Interviewer: The target is an anti-sigma factor antagonist from Eubacteriales, possibly a single domain of it.

Target sequence: MLELQTIVKGTDRMIELIGELDIATVDKFKTSVEEARQGATALILNMEKLSFVDSTGVGGLLNVIKSLKNDNIDVKIRNLSAEVYEVFDLLGLPMLLGREVFEQRE

Starting nanobody, numbered sequentially: QVQLVESGGGLVQPGGSLRLSCVDSRSFVSISVTNWYRQAPGKERELVAALFPEDLAFYADSVKGRFTISRDNAKNTVYLQMRDLKPEDTAVYYCNLVLTRPVKLLPWGQGTQVTVSS

Folding the sequences together gives this model.
Amino acid sequence: MLELQTIVKGTDRMIELIGELDIATVDKFKTSVEEARQGATALILNMEKLSFVDSTGVGGLLNVIKSLKNDNIDVKIRNLSAEVYEVFDLLGLPMLLGREVFEQRE
Amino acid sequence: QVQLVESGGGLVQPGGSLRLSCVDSRSFVSISVTNWYRQAPGKERELVAALFPEDLAFYADSVKGRFTISRDNAKNTVYLQMRDLKPEDTAVYYCNLVLTRPVKLLPWGQGTQVTVSS
């Protein structure tokens, strides 16, 4: 189960991810980002309440972030738990996305 | 218990091609994220390519357009097809597999040497 809440401030967007990003929820996540990115120059993914990811969810996340960067939208990931960050790290996300994408890593 | 075996390296001239293979004896290839890393002398190990479910591939900028990662689930094998090789691609290449239920990095293989020299 994944819930998504978007906060709009001018051209900035923040999407709060609540629950699990996996094969069952990745399409919902992609749809929410597609809506939020309209008119945006910056987009923040707040992962404070993200409790679980699988490889399909992470693959979808990578694809979305790459698309946003290709459109010159500044993307940041905030508030990852240590446990979820370890999954991201093992899957190579900091090297694939650039370390500058990750905030409040520790 | 889990054994990854890399092969396909060798000495090649600039502009040449090689295909690296990574064989997993326990058949985890189809349920894992597969990465290729390389380590050149005096440098840190760097991610070269990653293959996620549904054949979603990502590449380091230095190899994008020249390298292709793929898999053959029937043979429990992941490939790295390298084209237009350059001297800076000289390194030992390693594969790894990462499970996500539970999260587990499977043991590294021994690596395979790629040397690009004229």

Designer: Every structure and binding outcome here is computed from models of the complex, not measured.

Interviewer: The first round swaps Ala57Gly in the binder's CDR2, where alanine has no steady target contact. What happens?

Designer: It gives a predicted gain and becomes the working design. Glycine makes no steady contact either, but binder Thr100 now meets target Asp54 and hydrogen-bonds to the backbone of target Ser55, while binder Leu56 loses target Asn63. A more flexible loop may let the nanobody settle differently.

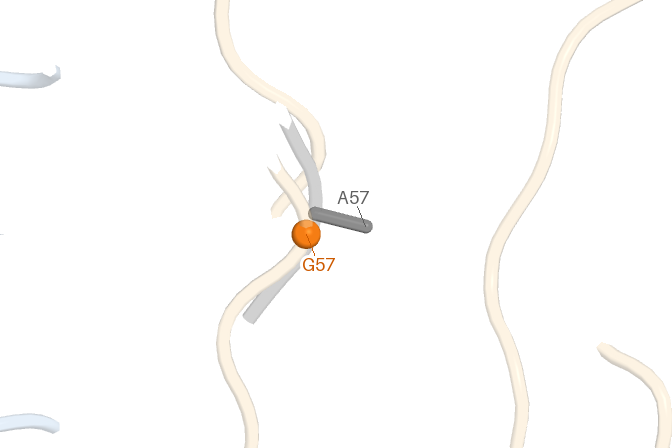
Ala57Gly, with no target residue near enough to draw; close-ups show old side chains in gray, new ones in orange and target residues in blue. The close-ups each come from a single predicted structure, whose polar contacts are dashed; the text counts only contacts that most of the models share.

Interviewer: Next come Phe52Leu and Leu56Met in CDR2, with Leu105Met in CDR3. On the target, Phe52 touches Val58, Gly59, Leu62 and Leu91, Leu56 touches Gly59, and Leu105 touches Leu90.

Designer: That is a large predicted loss, so the working design stays. The model finds no reliable placement. Removing a ring from that hydrophobic patch is a plausible cause, but the three swaps can't be separated.

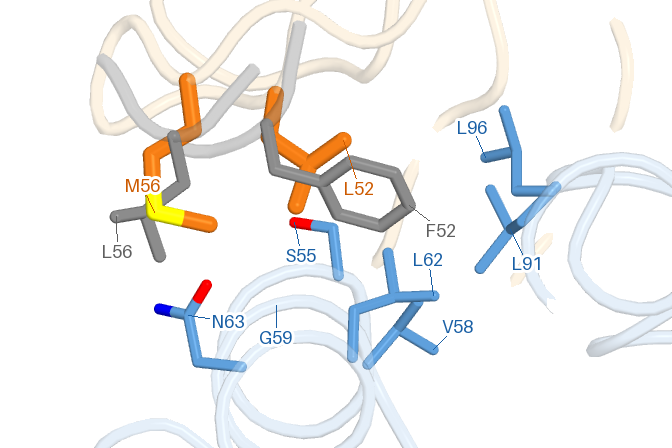
Phe52Leu and Leu56Met near target Val58, Gly59, Leu62 and Leu91.

Interviewer: What about Ala50Phe? This CDR2 alanine only grazes target Leu96.

Designer: The variant is a much poorer predicted binder and is dropped. It has no dependable pose, perhaps because a bulky ring doesn't fit where a methyl group sits.

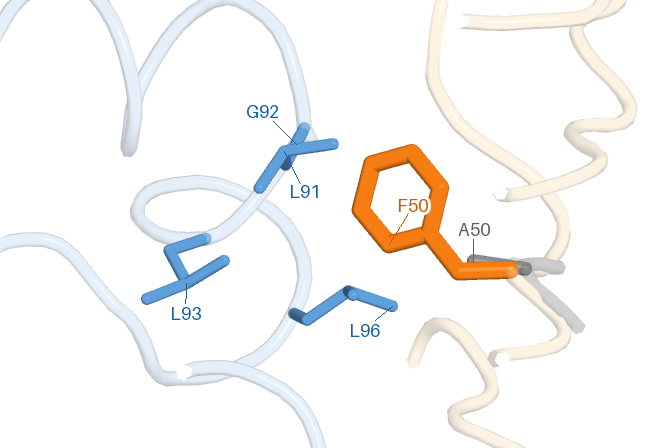
Ala50Phe beside target Leu91, Gly92, Leu93 and Leu96.

Interviewer: Now Ile31Arg and Thr34Pro in CDR1, plus Val103Phe in CDR3. The first two positions have no steady contact, and Val103 rests on target Val87.

Designer: Together they bring a large predicted gain, and all three enter the working design. Phe103 reaches target Asp54, Val87 and Leu91, while Arg31 and Pro34 make no steady contact. Binder Tyr37 picks up target Met95 and binder Pro53 adds target Thr56, although Thr100 loses its hydrogen bond and packing. The ring probably covers more hydrophobic surface than valine, but the CDR1 swaps could contribute through loop shape.

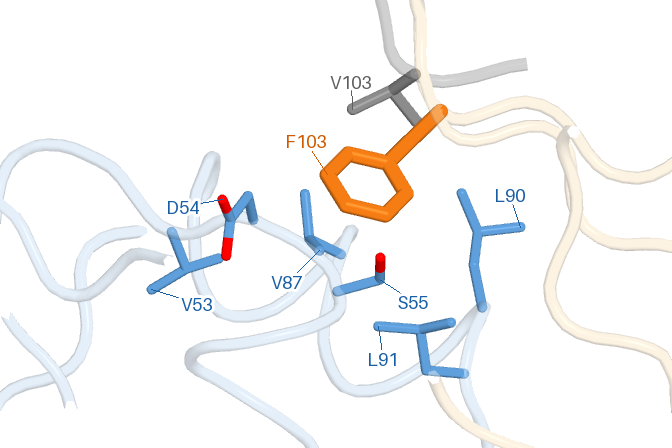
Val103Phe with target Asp54, Val87, Leu90 and Leu91.

Interviewer: And Phe52Ile alone, replacing the ring that lies across target Val58, Gly59, Leu62 and Leu91?

Designer: The predicted loss is large, so Phe52 stays. Isoleucine holds only Gly59 and Leu62, and binder Tyr37 loses target Met95. Being hydrophobic seems insufficient here. Target Gly59 has no side chain, which may leave room for a broad, flat ring to lie against the helix.

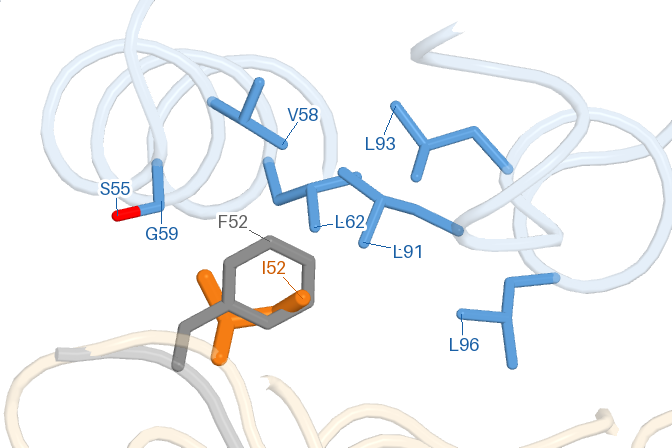
Phe52Ile facing target Val58, Gly59, Leu62 and Leu91.

Interviewer: How does Phe58Leu fare? In the working design, this CDR2 ring touches target Leu62, Asn63, Lys66 and Leu96.

Designer: It is a poorer predicted binder and isn't kept. Leucine retains only Leu62. Target Lys66 gains a hydrogen bond from the backbone of binder Tyr59 and a salt bridge with binder Asp61, but these apparently don't repay the lost packing.

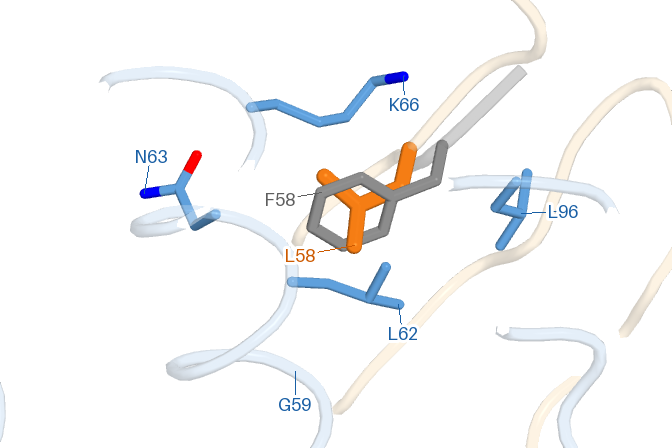
Phe58Leu near target Leu62, Asn63, Lys66 and Leu96.

Interviewer: The next round combines Pro53Ala, Val98Thr and Phe103Trp. Pro53 in CDR2 meets target Ser55 and Thr56, Val98 in CDR3 meets Leu90 and Leu91, and Phe103 meets Asp54, Val87 and Leu91.

Designer: A large predicted loss rules the set out. Ala53 just brushes Thr56, Thr98 keeps only Leu91, and Trp103 trades Leu91 for Ser55 and Val58. Binder Tyr37 and Phe52 form new hydrogen bonds, but binder Val33, Tyr37 and Leu47 lose packing on target Leu91, Met95 and Gly92, respectively. That thinner nonpolar coverage may be the cost, though no single swap can be blamed.

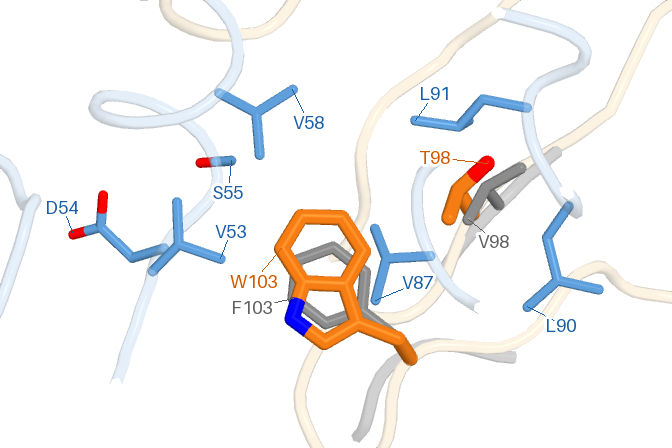
Phe103Trp and Val98Thr with target Asp54, Ser55, Val87, Leu90 and Leu91.

Interviewer: Thr100 in CDR3 now hardly reaches target Ser55. What does Thr100Tyr do?

Designer: It makes a far poorer predicted binder, so threonine remains. Tyrosine does pack against Ser55, but binder Tyr37 loses target Met95. The added bulk may shift the nanobody, although the contacts don't explain so large an effect.

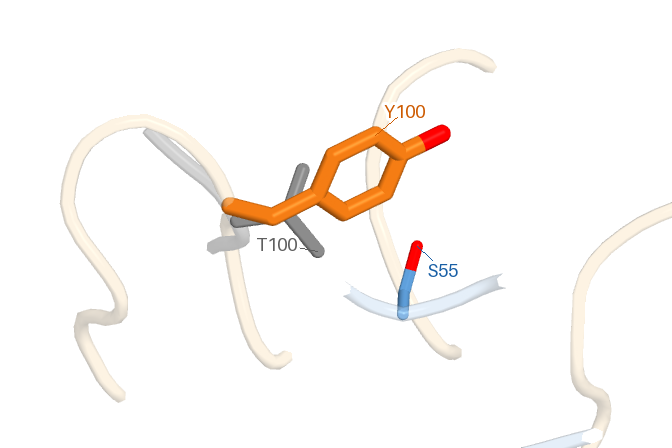
Thr100Tyr beside target Ser55.

Interviewer: Then Pro53Tyr, Leu56Thr and Phe103Ile. Pro53 sits on target Ser55 and Thr56, Leu56 skims Gly59 and Asn63, and Phe103 covers Asp54, Val87 and Leu91.

Designer: The working design stands, as the predicted loss is large. No convincing complex emerges. Crowding at position 53 or shorter reach at 103 could each contribute.

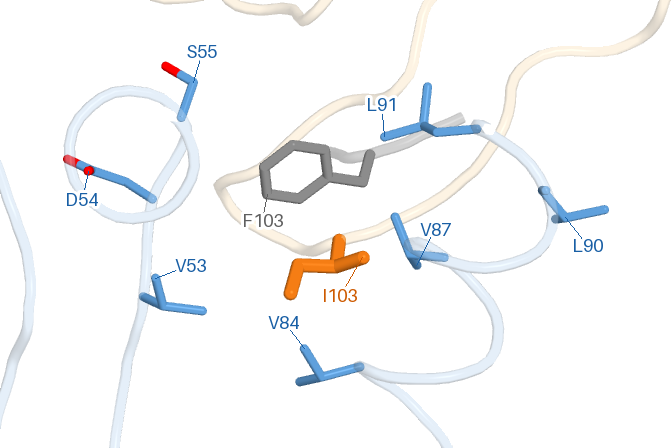
Phe103Ile near target Asp54, Val87, Leu90 and Leu91.

Interviewer: What of Tyr59Phe, Thr100Ser and Leu105Phe? The old residues make only glancing contacts: Tyr59 in CDR2 with target Lys66 and Leu96, Thr100 with Ser55, and Leu105 with Leu90.

Designer: This is a much poorer predicted binder, and none of it carries forward. Its placement is uncertain, and such faint contacts don't explain why. These residues might help shape the binder's own loops.

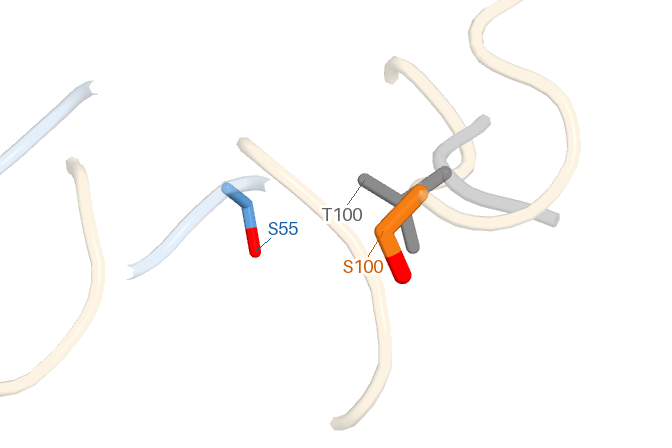
Thr100Ser beside target Ser55.

Interviewer: Take Val33Leu, Phe58Tyr and Phe103Asp. Val33 in CDR1 touches target Leu91, Phe58 spans Leu62, Asn63, Lys66 and Leu96, and Phe103 lies on Asp54, Val87 and Leu91.

Designer: They are set aside after a large predicted loss, with no trustworthy pose. Aspartate would put a negative charge beside target Asp54 and nonpolar side chains, making it a suspect, but it isn't tested alone.

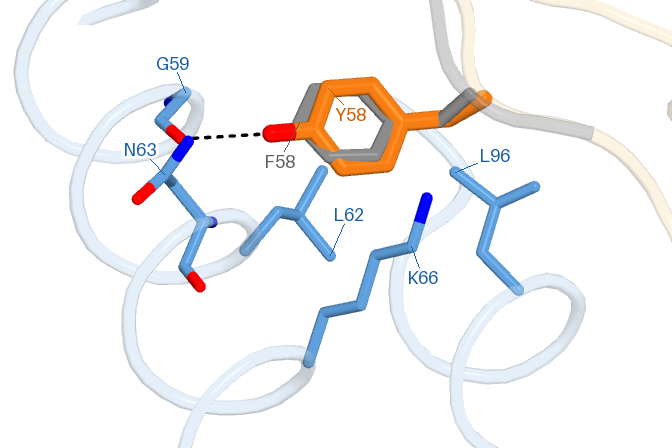
Phe58Tyr with target Leu62, Asn63, Lys66 and Leu96.

Interviewer: And Phe103His by itself, at that same site on target Asp54, Val87 and Leu91?

Designer: Phenylalanine stays, because histidine gives a large predicted loss. It reaches only Val87. Binder Leu105 gains packing on target Leu90, but binder Tyr37 loses target Met95. A smaller, more polar ring probably suits this largely hydrophobic site less well.

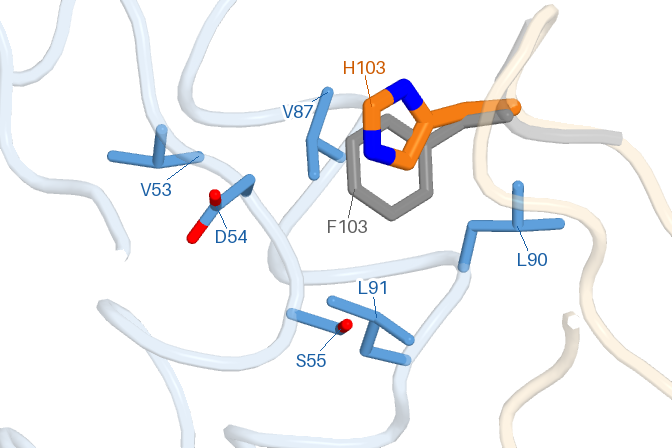
Phe103His facing target Asp54, Val87, Leu90 and Leu91.

Interviewer: What happens with Ala50Gly, where alanine makes that light contact with target Leu96?

Designer: The result is a predicted loss, and alanine is retained. Glycine has no steady contact. Since phenylalanine also does worse, the space seems to suit a small side chain, and alanine may also steady the backbone.

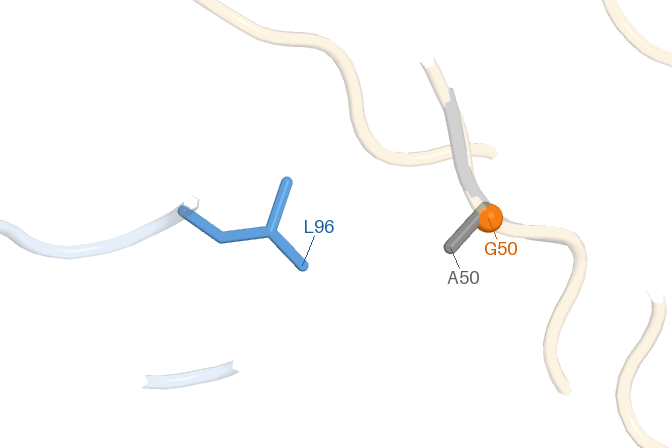
Ala50Gly beside target Leu96.

Interviewer: Now Phe52Arg, Phe58Leu and Phe103His together. Phe52 covers the patch around target Gly59, Phe58 the one around Leu62 and Lys66, and Phe103 the one around Val87.

Designer: The combination is a far poorer predicted binder and goes no further. The model can't place it with confidence. Two of these swaps already give predicted losses alone, and arginine would add charge to a nonpolar patch.

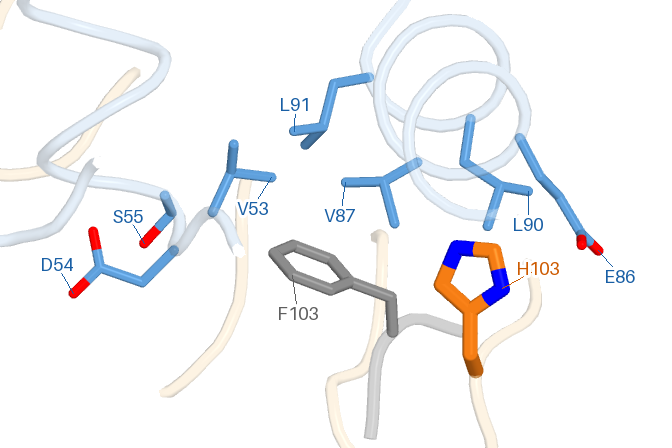
Phe103His near target Asp54, Glu86, Val87 and Leu91.

Interviewer: How about Val33Tyr, Phe52Lys and Phe58Tyr? Val33 and Phe52 share target Leu91, while Phe52 and Phe58 share target Leu62.

Designer: The predicted loss is large, leaving the working design unchanged. No clear binding arrangement appears. Burying lysine would likely be costly, and Tyr33 might crowd Leu91. Tyr58 appears only alongside other swaps, so its own effect is unknown.

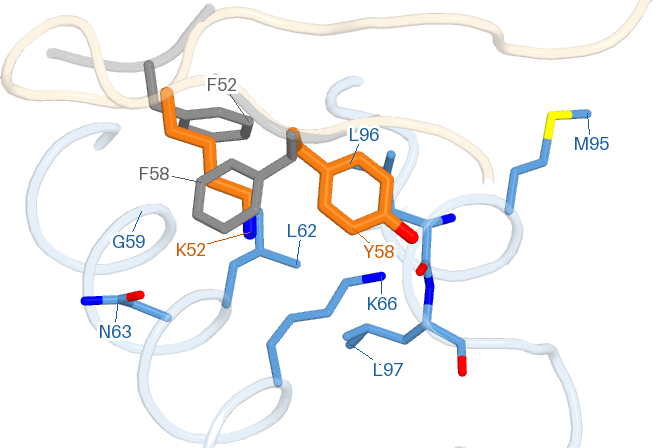
Phe52Lys and Phe58Tyr near target Gly59, Leu62, Lys66 and Leu96.

Interviewer: Consider Pro53Ser, Val98Phe and Leu105Ile. Pro53 contacts target Ser55 and Thr56, Val98 contacts Leu90 and Leu91, and Leu105 grazes Leu90.

Designer: That yields a much poorer predicted binder without a reliable pose, and it is discarded. Serine may loosen CDR2, or phenylalanine may overfill valine's space, but the causes are entangled.

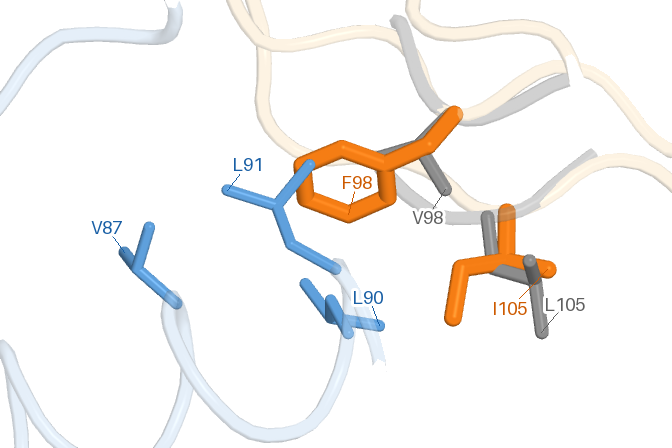
Val98Phe and Leu105Ile with target Val87, Leu90 and Leu91.

Interviewer: And Phe58Asn, replacing the ring on target Leu62, Asn63, Lys66 and Leu96?

Designer: It comes out as a predicted loss, so Phe58 stays. Asparagine keeps all those neighbors except Asn63 and hydrogen-bonds to Lys66, as does the backbone of binder Tyr59. Binder Tyr37 loses target Met95. As with leucine, new polar links to Lys66 seem not to replace the ring's broad surface.

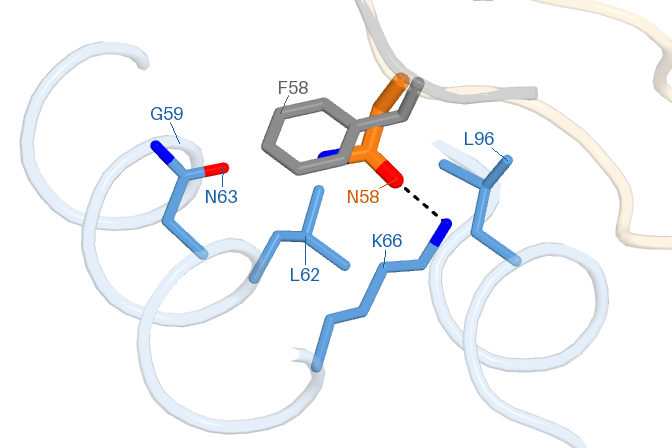
Phe58Asn facing target Leu62, Asn63, Lys66 and Leu96.

Interviewer: Which design is best overall?

Designer: The one carrying Ile31Arg, Thr34Pro, Ala57Gly and Val103Phe. It is a far better predicted binder than the start, with a modeled interface of moderate confidence.

Final sequence: QVQLVESGGGLVQPGGSLRLSCVDSRSFVSRSVPNWYRQAPGKERELVAALFPEDLGFYADSVKGRFTISRDNAKNTVYLQMRDLKPEDTAVYYCNLVLTRPFKLLPWGQGTQVTVSS

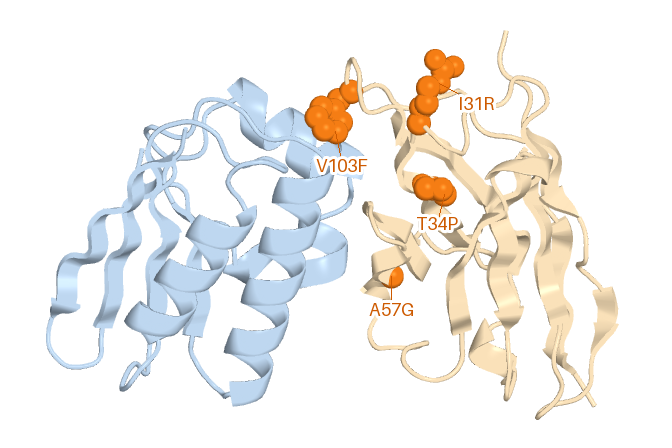
The final complex, with the target in pale blue, the binder in pale orange and side chains that differ from the start as orange spheres.

Interviewer: So what does this target want from a binder?

Designer: The predictions favor broad hydrophobic coverage of its helices by three binder phenylalanines. Phe52 lies over target Val58, Gly59, Leu62 and Leu91, Phe58 over Leu62, Asn63, Lys66 and Leu96, and Phe103 over Asp54, Val87 and Leu91. Each single replacement tried at these positions gives a predicted loss.

Around them, binder Val33 and Val98 meet target Leu91, Pro53 rests on Ser55 and Thr56, and framework residues Tyr37 and Leu47 cover Met95, though none is tested alone. The models prefer alanine at binder position 50 and glycine at 57. They argue against bulky rings at 50 or 100, smaller or more polar replacements for the three phenylalanines, and trading nonpolar packing for extra hydrogen bonds.